Designing an antibody Fv against a DUF1450 domain-containing protein from Thermoprotei

The surface this antibody covers on the Thermoprotei DUF1450 domain-containing protein is largely helical, with exposed aromatic side chains and a neighbouring loop that runs into a group of glutamates. Nothing here is measured in a lab: the structures are predicted, and every effect is judged from the computed interface.

Target sequence: MKIKILCSDKYWCYTLSSWVYEVKDLIESEFSDDVEVFEETCSDCEDTQLYINGELVLIGIPSEEGYLLEIIRKYLRSRGTT

Starting Fv: VH: QVQLVQSGAEVKKPGSSVKVSCKASGYLFTVYYLHWVRQAPGQGLEWMGWIYPKDGGTQYNEKFKGRVTITADKSTSTAYMELSSLRSEDTAVYYCARFSNKRSYWGQGTTVTVSS VL: DIQMTQSPSSLSASVGDRVTITCKASQNVRNFLAWYQQKPGKAPKSLISSATRLDSGVPSRFSGSGSGTDFTLTISSLQPEDFATYFCQQHFSSVNTFGQGTKVEIK

Modelled complex:
Amino acid sequence: MKIKILCSDKYWCYTLSSWVYEVKDLIESEFSDDVEVFEETCSDCEDTQLYINGELVLIGIPSEEGYLLEIIRKYLRSRGTT
Amino acid sequence: QVQLVQSGAEVKKPGSSVKVSCKASGYLFTVYYLHWVRQAPGQGLEWMGWIYPKDGGTQYNEKFKGRVTITADKSTSTAYMELSSLRSEDTAVYYCARFSNKRSYWGQGTTVTVSS
Amino acid sequence: DIQMTQSPSSLSASVGDRVTITCKASQNVRNFLAWYQQKPGKAPKSLISSATRLDSGVPSRFSGSGSGTDFTLTISSLQPEDFATYFCQQHFSSVNTFGQGTKVEIK
Repeated sequence: MKIKILCSDKYWCYTLSSWVYEVKDLIESEFSDDVEVFEETCSDCEDTQLYINGELVLIGIPSEEGYLLEIIRKYLRSRGTT
Repeated sequence: QVQLVQSGAEVKKPGSSVKVSCKASGYLFTVYYLHWVRQAPGQGLEWMGWIYPKDGGTQYNEKFKGRVTITADKSTSTAYMELSSLRSEDTAVYYCARFSNKRSYWGQGTTVTVSS
Repeated sequence: DIQMTQSPSSLSASVGDRVTITCKASQNVRNFLAWYQQKPGKAPKSLISSATRLDSGVPSRFSGSGSGTDFTLTISSLQPEDFATYFCQQHFSSVNTFGQGTKVEIK
């Protein structure tokens, strides 16, 4: 799966990226899929955003990395993954 | 295991510079902030700045602007903090740290003594 | 910069006491607040992340509460090993700041 972080500002971009890497191995194991992480700068975006496989999943920054993990799980489970 | 191992204690004269190293292991060095925090004797923790090693992005405490430089060498997974124009009030223990929402990882600390 | 103000600066308490330490931010930091414990001669140790999340291996007598600007660290039943200095830290801003610390002394 491809996780894209659309970066409105460097600080939040770095923060969200580090949280994705913190949970990366767990997601890969749980859903039997490789996770590729991409960052893209968006100078006119108001908020940093997270996309999974081209779909917008999150606008802004979740309160903690554990909440990010649950957001990713809910998205992937809604797509009928095993 | 995540480890942060710092360089040894230093004794410096006023007006000189010090460069403290922090070697990281057990995690992907490039995609996590690495922070520098100091503590003068009997005082609180003072945040100095962070680096994001992937692109070398930094942020500094304005108190130290012009005197502190934080760098990283991705090939050795080592961060550096250089403090110039040293004064006696720069006598402190200097820590590197990686913060996360599960726990923090701290180096052992580097004592820098600025003798007059 | 976001200023972090801790209260009290120091306190003395007995084993078994409930201890409360507060931290006030000069601006809204949401829940981007951490609590640290530091013993003499040691590096700080994280206790609480995200204002309320107990870090791994931290005893359950420690708890954090609050959001926005007003935060509290509570030790429900003080133990001899809790003699230490406690710091709050905000990381909502790219310019991080620590509170000045609260020294807890055991009577």

Numbering is sequential along each chain, with no antibody scheme applied. Binder residues are labelled heavy-chain or light-chain, and the others belong to the target.

In the starting model, heavy-chain CDR-H1 and CDR-H2 lie against target Tyr11, Tyr14, Thr15, Ser18 and Tyr21, while heavy-chain Arg98 in CDR-H3 forms a salt bridge with Glu22. The light chain covers Tyr11, Trp12, Trp19 and the loop from Ile61 to Glu64. Each step is compared with the parent sequence, meaning the best design up to that point.

1. Heavy-chain Asn101Asp leaves computed binding about where it was. The asparagine, in CDR-H3, rests against target Glu65. The aspartate keeps that contact and adds a hydrogen bond to the Glu65 backbone, but it also brings negative charge close to Glu64 and Glu65, and light-chain Asn31 loses its packing on Ser63. The gain and the costs may simply cancel. The parent sequence stays.

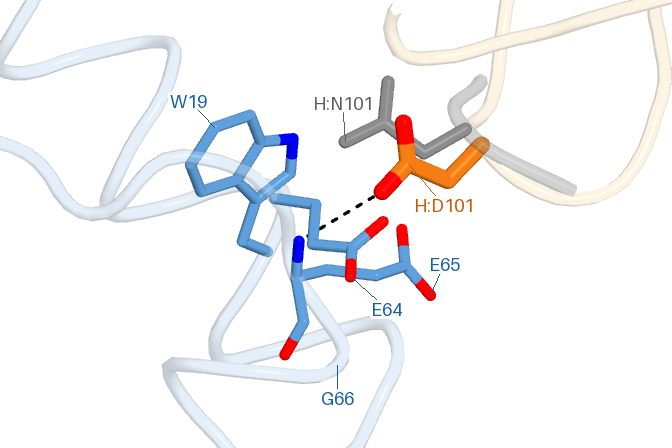
Heavy-chain Asn101Asp beside target Trp19, Glu64, Glu65 and Gly66, with the old side chain gray, the new one orange and the target's residues blue. Throughout, dashed lines are the polar contacts of just the one model drawn; the description keeps to bonds found in a majority of the models.

2. Heavy-chain Gly57Asp with light-chain His91Asp/Val95Thr ranks worse. In the parent sequence, heavy-chain Gly57 only grazes target Tyr14, light-chain His91 hydrogen-bonds through its backbone to Tyr11, and light-chain Val95 has no consistent contact. The variant cannot be placed reliably on the target. New carboxylates near this aromatic patch could be costly, but no single change can be blamed, and all three are dropped.

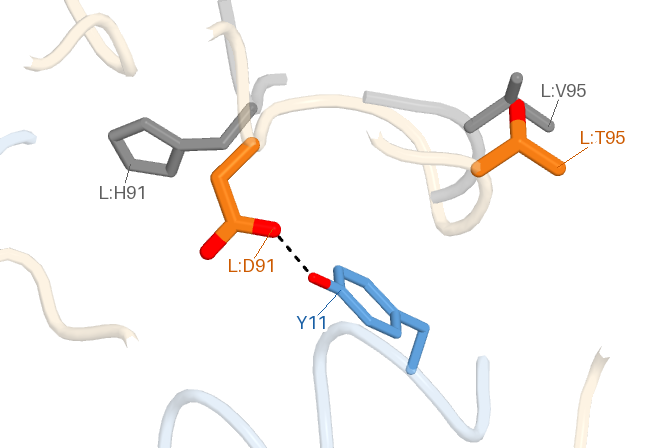
Light-chain His91Asp/Val95Thr near target Tyr11.

3. Heavy-chain Leu28Arg with light-chain Ser50Asn/Ser93Ile is predicted to diminish binding sharply. Heavy-chain Leu28 lies on target Tyr21, while light-chain Ser50 brushes Ser63 and Glu64, and light-chain Ser93 brushes Tyr11. The new docking is too uncertain to read. Losing the leucine's hydrophobic contact is one possible cause and crowding at the former serines is another, so the whole set is discarded.

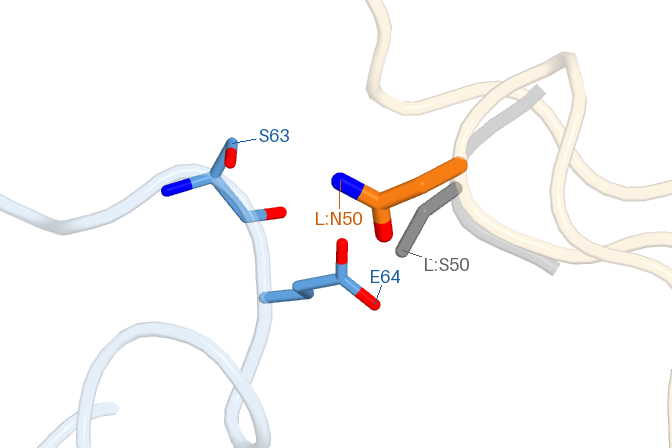
Light-chain Ser50Asn near target Ser63 and Glu64, with the variant laid onto the earlier design's pose.

4. With heavy-chain Ser100Gly, computed binding goes down. This CDR-H3 serine makes only marginal contact with target Glu22, and the glycine variant has no dependable binding geometry. So small a contact hardly explains the loss. Glycine may alter the shapes this loop prefers, given the neighbours it has here. The serine stays.

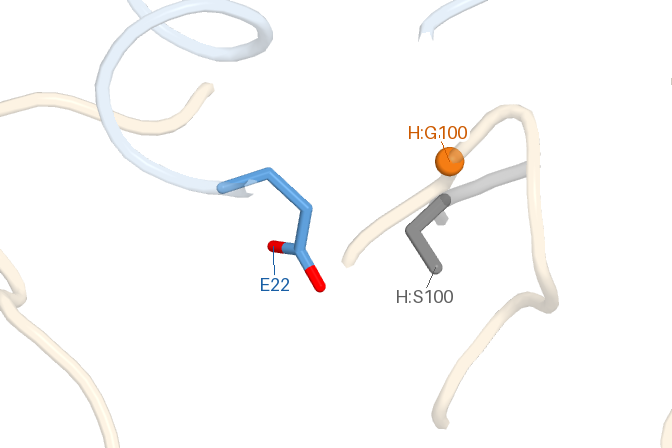
Heavy-chain Ser100Gly near target Glu22.

5. Heavy-chain Tyr33Phe scores above the parent sequence. The CDR-H1 tyrosine sits against target Tyr11, Tyr14 and Thr15, hydrogen-bonding to the backbone of Tyr11 and Thr15 and to the Thr15 side chain. Phenylalanine gives up those bonds and keeps the packing. The ring therefore seems to be what counts, and the hydroxyl's bonds may not repay the cost of taking it out of water. This change is carried forward.

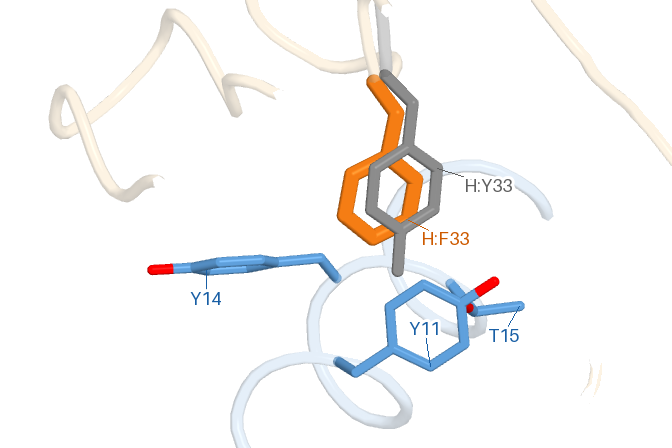
Heavy-chain Tyr33Phe against target Tyr11, Tyr14 and Thr15.

6. Heavy-chain Tyr32Ile is expected to give a weaker binder. The tyrosine, also in CDR-H1, lies on target Ser18 and hydrogen-bonds to Glu22. With isoleucine the Fv shifts, and the new side chain meets Ile59 instead. Light-chain Phe32 picks up Ile61, but light-chain Arg30 loses its hydrogen bond to the Ile61 backbone and light-chain Arg53 its salt bridge with Glu64. A branched, nonpolar side chain appears ill suited to the polar spot by Ser18, and it is not kept.

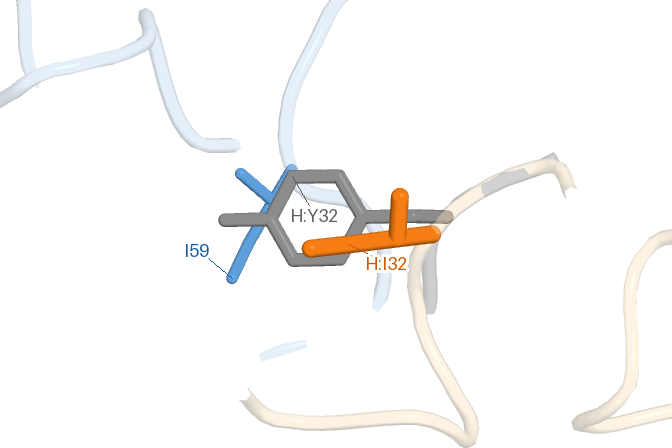
Heavy-chain Tyr32Ile and target Ile59, with the old binder laid onto the new pose.

7. Light-chain Phe92Asp ranks level with the parent sequence. In CDR-L3, packing of the ring on target Trp12 gives way to a backbone hydrogen bond with the same residue. Elsewhere, heavy-chain Tyr52 gains a hydrogen bond to Glu39, while light-chain Arg30 loses its bond to the Ile61 backbone. The ring looks replaceable at this position, though the exchange brings no advantage and is not adopted.

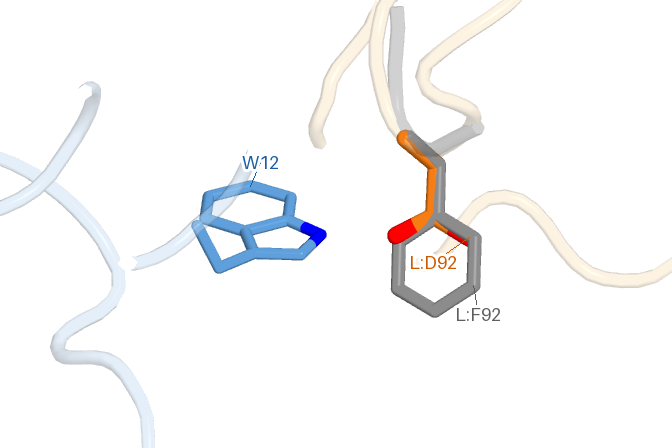
Light-chain Phe92Asp beside target Trp12.

8. Heavy-chain Val31Leu with light-chain Phe32Met/Phe92Leu scores far below the parent sequence. Heavy-chain Val31 contacts target Tyr21, light-chain Phe32 contacts Trp12 and Trp19, and light-chain Phe92 contacts Trp12. The replacements are all hydrophobic, yet the complex no longer settles into a trustworthy arrangement. Removing both rings from Trp12 at once may be too much, or the leucine may fit poorly at Tyr21. These possibilities cannot be separated, and none of the changes is retained.

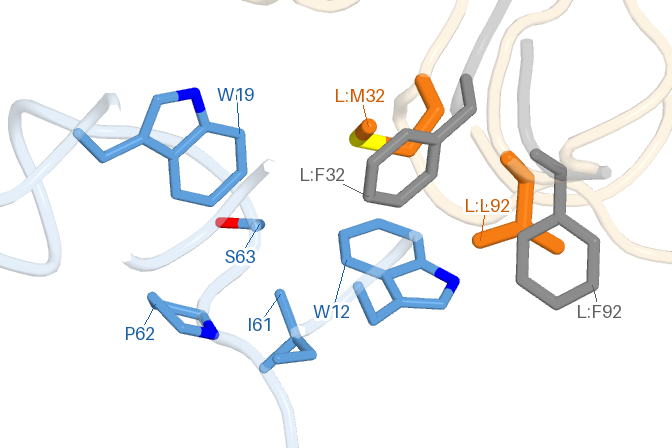
Light-chain Phe32Met/Phe92Leu near target Trp12, Trp19, Ile61, Pro62 and Ser63.

9. Computed binding goes down steeply with heavy-chain Phe33Asp. The ring that lay against target Tyr11, Tyr14 and Thr15 is gone, and the Fv's position becomes uncertain. A short, charged side chain would leave that space unfilled and be expensive to shield from water. This fits step 5: the site appears to want a nonpolar ring. Phenylalanine remains.

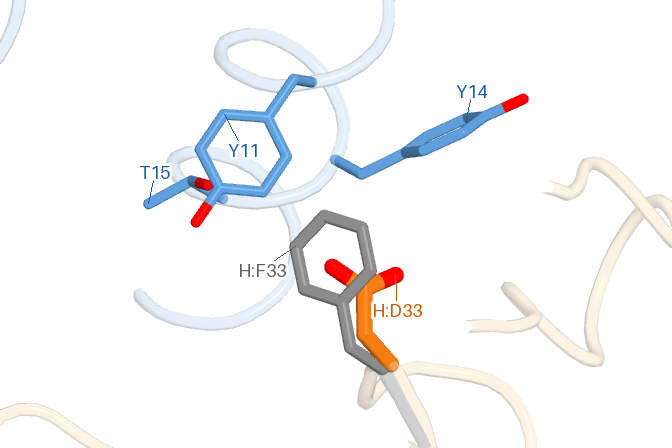
Heavy-chain Phe33Asp near target Tyr11, Tyr14 and Thr15, with the variant laid onto the earlier design's pose.

10. Light-chain Phe32Ile makes no clear difference to predicted binding. Isoleucine at this CDR-L1 position reaches target Trp12 and Trp19 just as phenylalanine does. Heavy-chain Tyr32 gains packing on Glu22, and heavy-chain Trp50 loses it on Tyr14. The tryptophans evidently accept an aliphatic partner here, so an aromatic ring is probably not required. The parent sequence is unchanged.

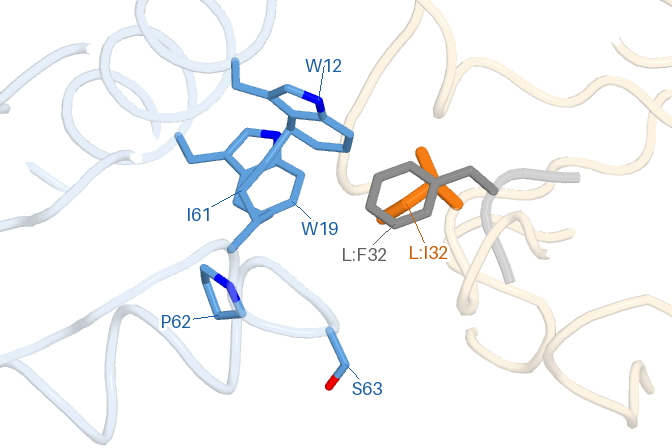
Light-chain Phe32Ile near target Trp12, Trp19, Ile61, Pro62 and Ser63.

11. Light-chain Ser50Gln scores about the same as the parent sequence. The CDR-L2 serine scarcely reaches target Ser63, whereas the longer glutamine lies against Glu64. There is room for a larger polar residue beside this loop, but the added contact brings no computed benefit, and the serine is kept.

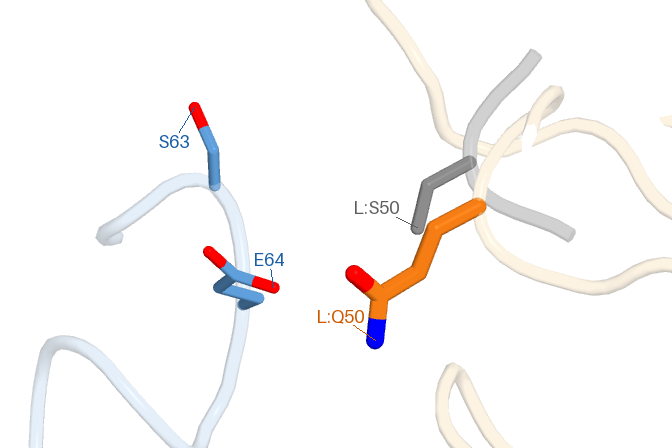
Light-chain Ser50Gln beside target Ser63 and Glu64.

12. Heavy-chain Asp55Gly is also neutral in the ranking. The CDR-H2 aspartate touches target Tyr14 and hydrogen-bonds to it, and glycine keeps neither interaction. That bond seems to be worth little, perhaps because water can serve the tyrosine equally well. With nothing gained, the aspartate stays.

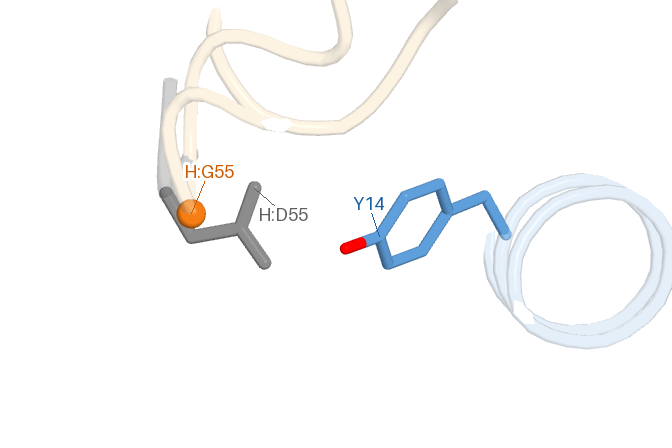
Heavy-chain Asp55Gly beside target Tyr14.

13. Heavy-chain Tyr32His is predicted to boost binding. The tyrosine rests on target Ser18 and hydrogen-bonds to Glu22. Histidine packs against both residues and makes its hydrogen bond to Ser18 instead. Unlike the isoleucine of step 6, it remains flat and polar, and its smaller ring may sit more comfortably against this part of the helix. It joins the parent sequence.

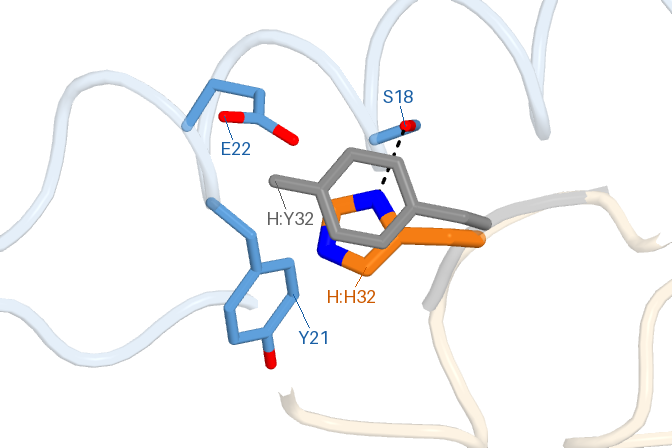
Heavy-chain Tyr32His beside target Ser18, Tyr21 and Glu22.

14. Heavy-chain Ser100Gly/Asn101Gly/Lys102Ala ranks better. Beforehand, these CDR-H3 residues make at most glancing contact with the target. Afterwards, heavy-chain Gly100 hydrogen-bonds through its backbone to Trp19, and heavy-chain Ala102 does the same with Glu22 and Glu65 while packing on Glu65. Heavy-chain Gly101 remains only loosely in touch. Light-chain Arg53 adds a salt bridge with Glu65, and heavy-chain His32 loses its packing on Glu22. Trimming the side chains plausibly lets the loop's main chain approach the target. Ser100Gly alone ranked worse in step 4, on an earlier parent sequence, so the credit belongs to the set, and all three changes are carried forward.

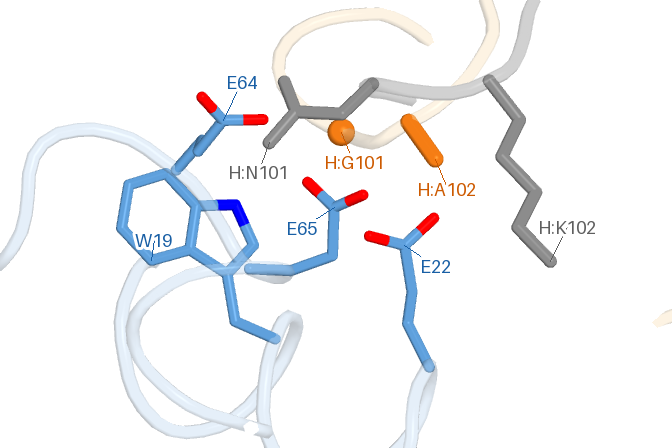
Heavy-chain Asn101Gly/Lys102Ala near target Trp19, Glu22, Glu64 and Glu65.

15. Heavy-chain His32Tyr, a return to the starting residue, scores below the parent sequence. Either ring packs on target Ser18, but with tyrosine present, heavy-chain Ala102 no longer packs on Glu65. The local contacts say little about why, although the larger ring might disturb the seating of CDR-H3. Histidine has now ranked above tyrosine with both versions of that loop, and it stays.

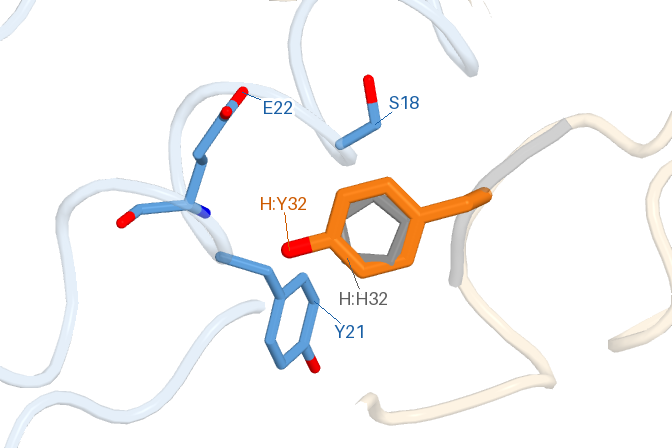
Heavy-chain His32Tyr beside target Ser18, Tyr21 and Glu22.

16. Heavy-chain Ala102Asp is predicted to diminish binding. Alanine's backbone hydrogen bonds to target Glu22 and Glu65 and its packing on Glu65 disappear, leaving a carboxylate close to both glutamates. Heavy-chain Gly100 loses its bond to Trp19, and light-chain Arg53 loses its packing on Glu64 and its salt bridge with Glu65. A new backbone bond from heavy-chain Gly101 to Glu22, and renewed packing of heavy-chain His32 on that residue, do not compensate. Charge repulsion is the likely cause, and the alanine is retained.

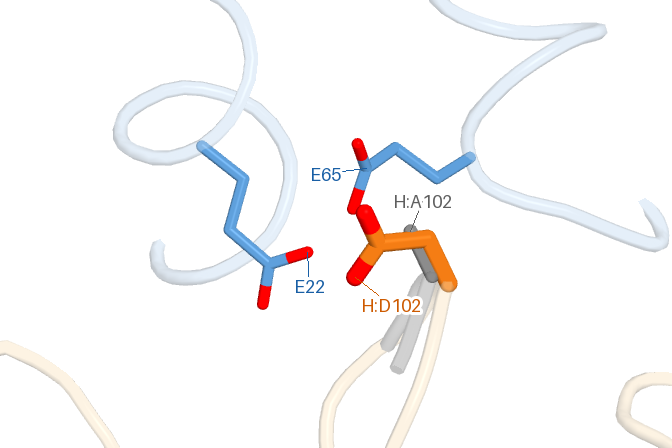
Heavy-chain Ala102Asp near target Glu22 and Glu65.

The best design is the one from step 14, carrying heavy-chain Tyr32His/Tyr33Phe/Ser100Gly/Asn101Gly/Lys102Ala and the original light chain. It ranks far better than the starting Fv, and its interface is predicted with confidence.

Final Fv: VH: QVQLVQSGAEVKKPGSSVKVSCKASGYLFTVHFLHWVRQAPGQGLEWMGWIYPKDGGTQYNEKFKGRVTITADKSTSTAYMELSSLRSEDTAVYYCARFGGARSYWGQGTTVTVSS VL: DIQMTQSPSSLSASVGDRVTITCKASQNVRNFLAWYQQKPGKAPKSLISSATRLDSGVPSRFSGSGSGTDFTLTISSLQPEDFATYFCQQHFSSVNTFGQGTKVEIK

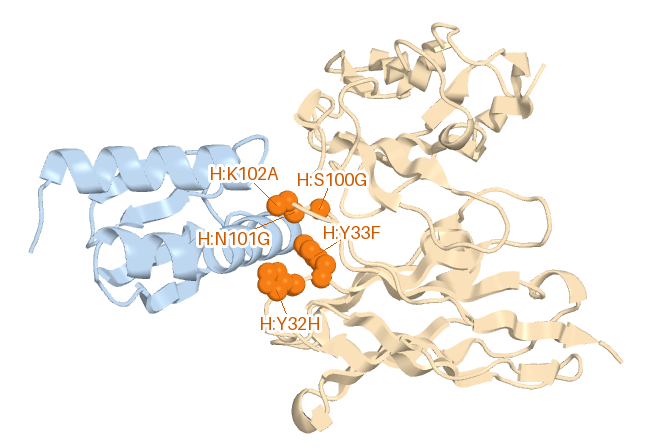
The whole final complex, with the target pale blue, the binder pale orange and the side chains that differ from the start as orange spheres.

On this target, the predictions favor a nonpolar aromatic ring at heavy-chain position 33, against Tyr11, Tyr14 and Thr15, with phenylalanine ahead of tyrosine and far ahead of aspartate. Next door, at heavy-chain position 32, they favor a compact polar ring against Ser18, with histidine ahead of tyrosine and isoleucine behind it. At heavy-chain positions 100 to 102 they favor Gly-Gly-Ala as a unit, offering backbone hydrogen bonds to Trp19, Glu22 and Glu65.

Around these, heavy-chain Arg98 pairs with Glu22 and light-chain Arg53 with Glu64 and Glu65. Heavy-chain Leu28 and Val31 cover Tyr21, and heavy-chain Trp50 and Tyr52 cover Tyr14. None of these residues is changed alone, so their individual worth is unknown. Light-chain position 32 tolerates either phenylalanine or isoleucine against Trp12 and Trp19, and light-chain positions 50 and 92 and heavy-chain position 55 each absorb the single change tried.

The predictions argue against aspartate at heavy-chain position 33 or 102, against introducing glycine at heavy-chain position 100 on its own, and against assuming that several hydrophobic swaps are safe together. They also give little reason to chase hydrogen bonds for their own sake, since on this surface a well-fitted side chain can rank better without them.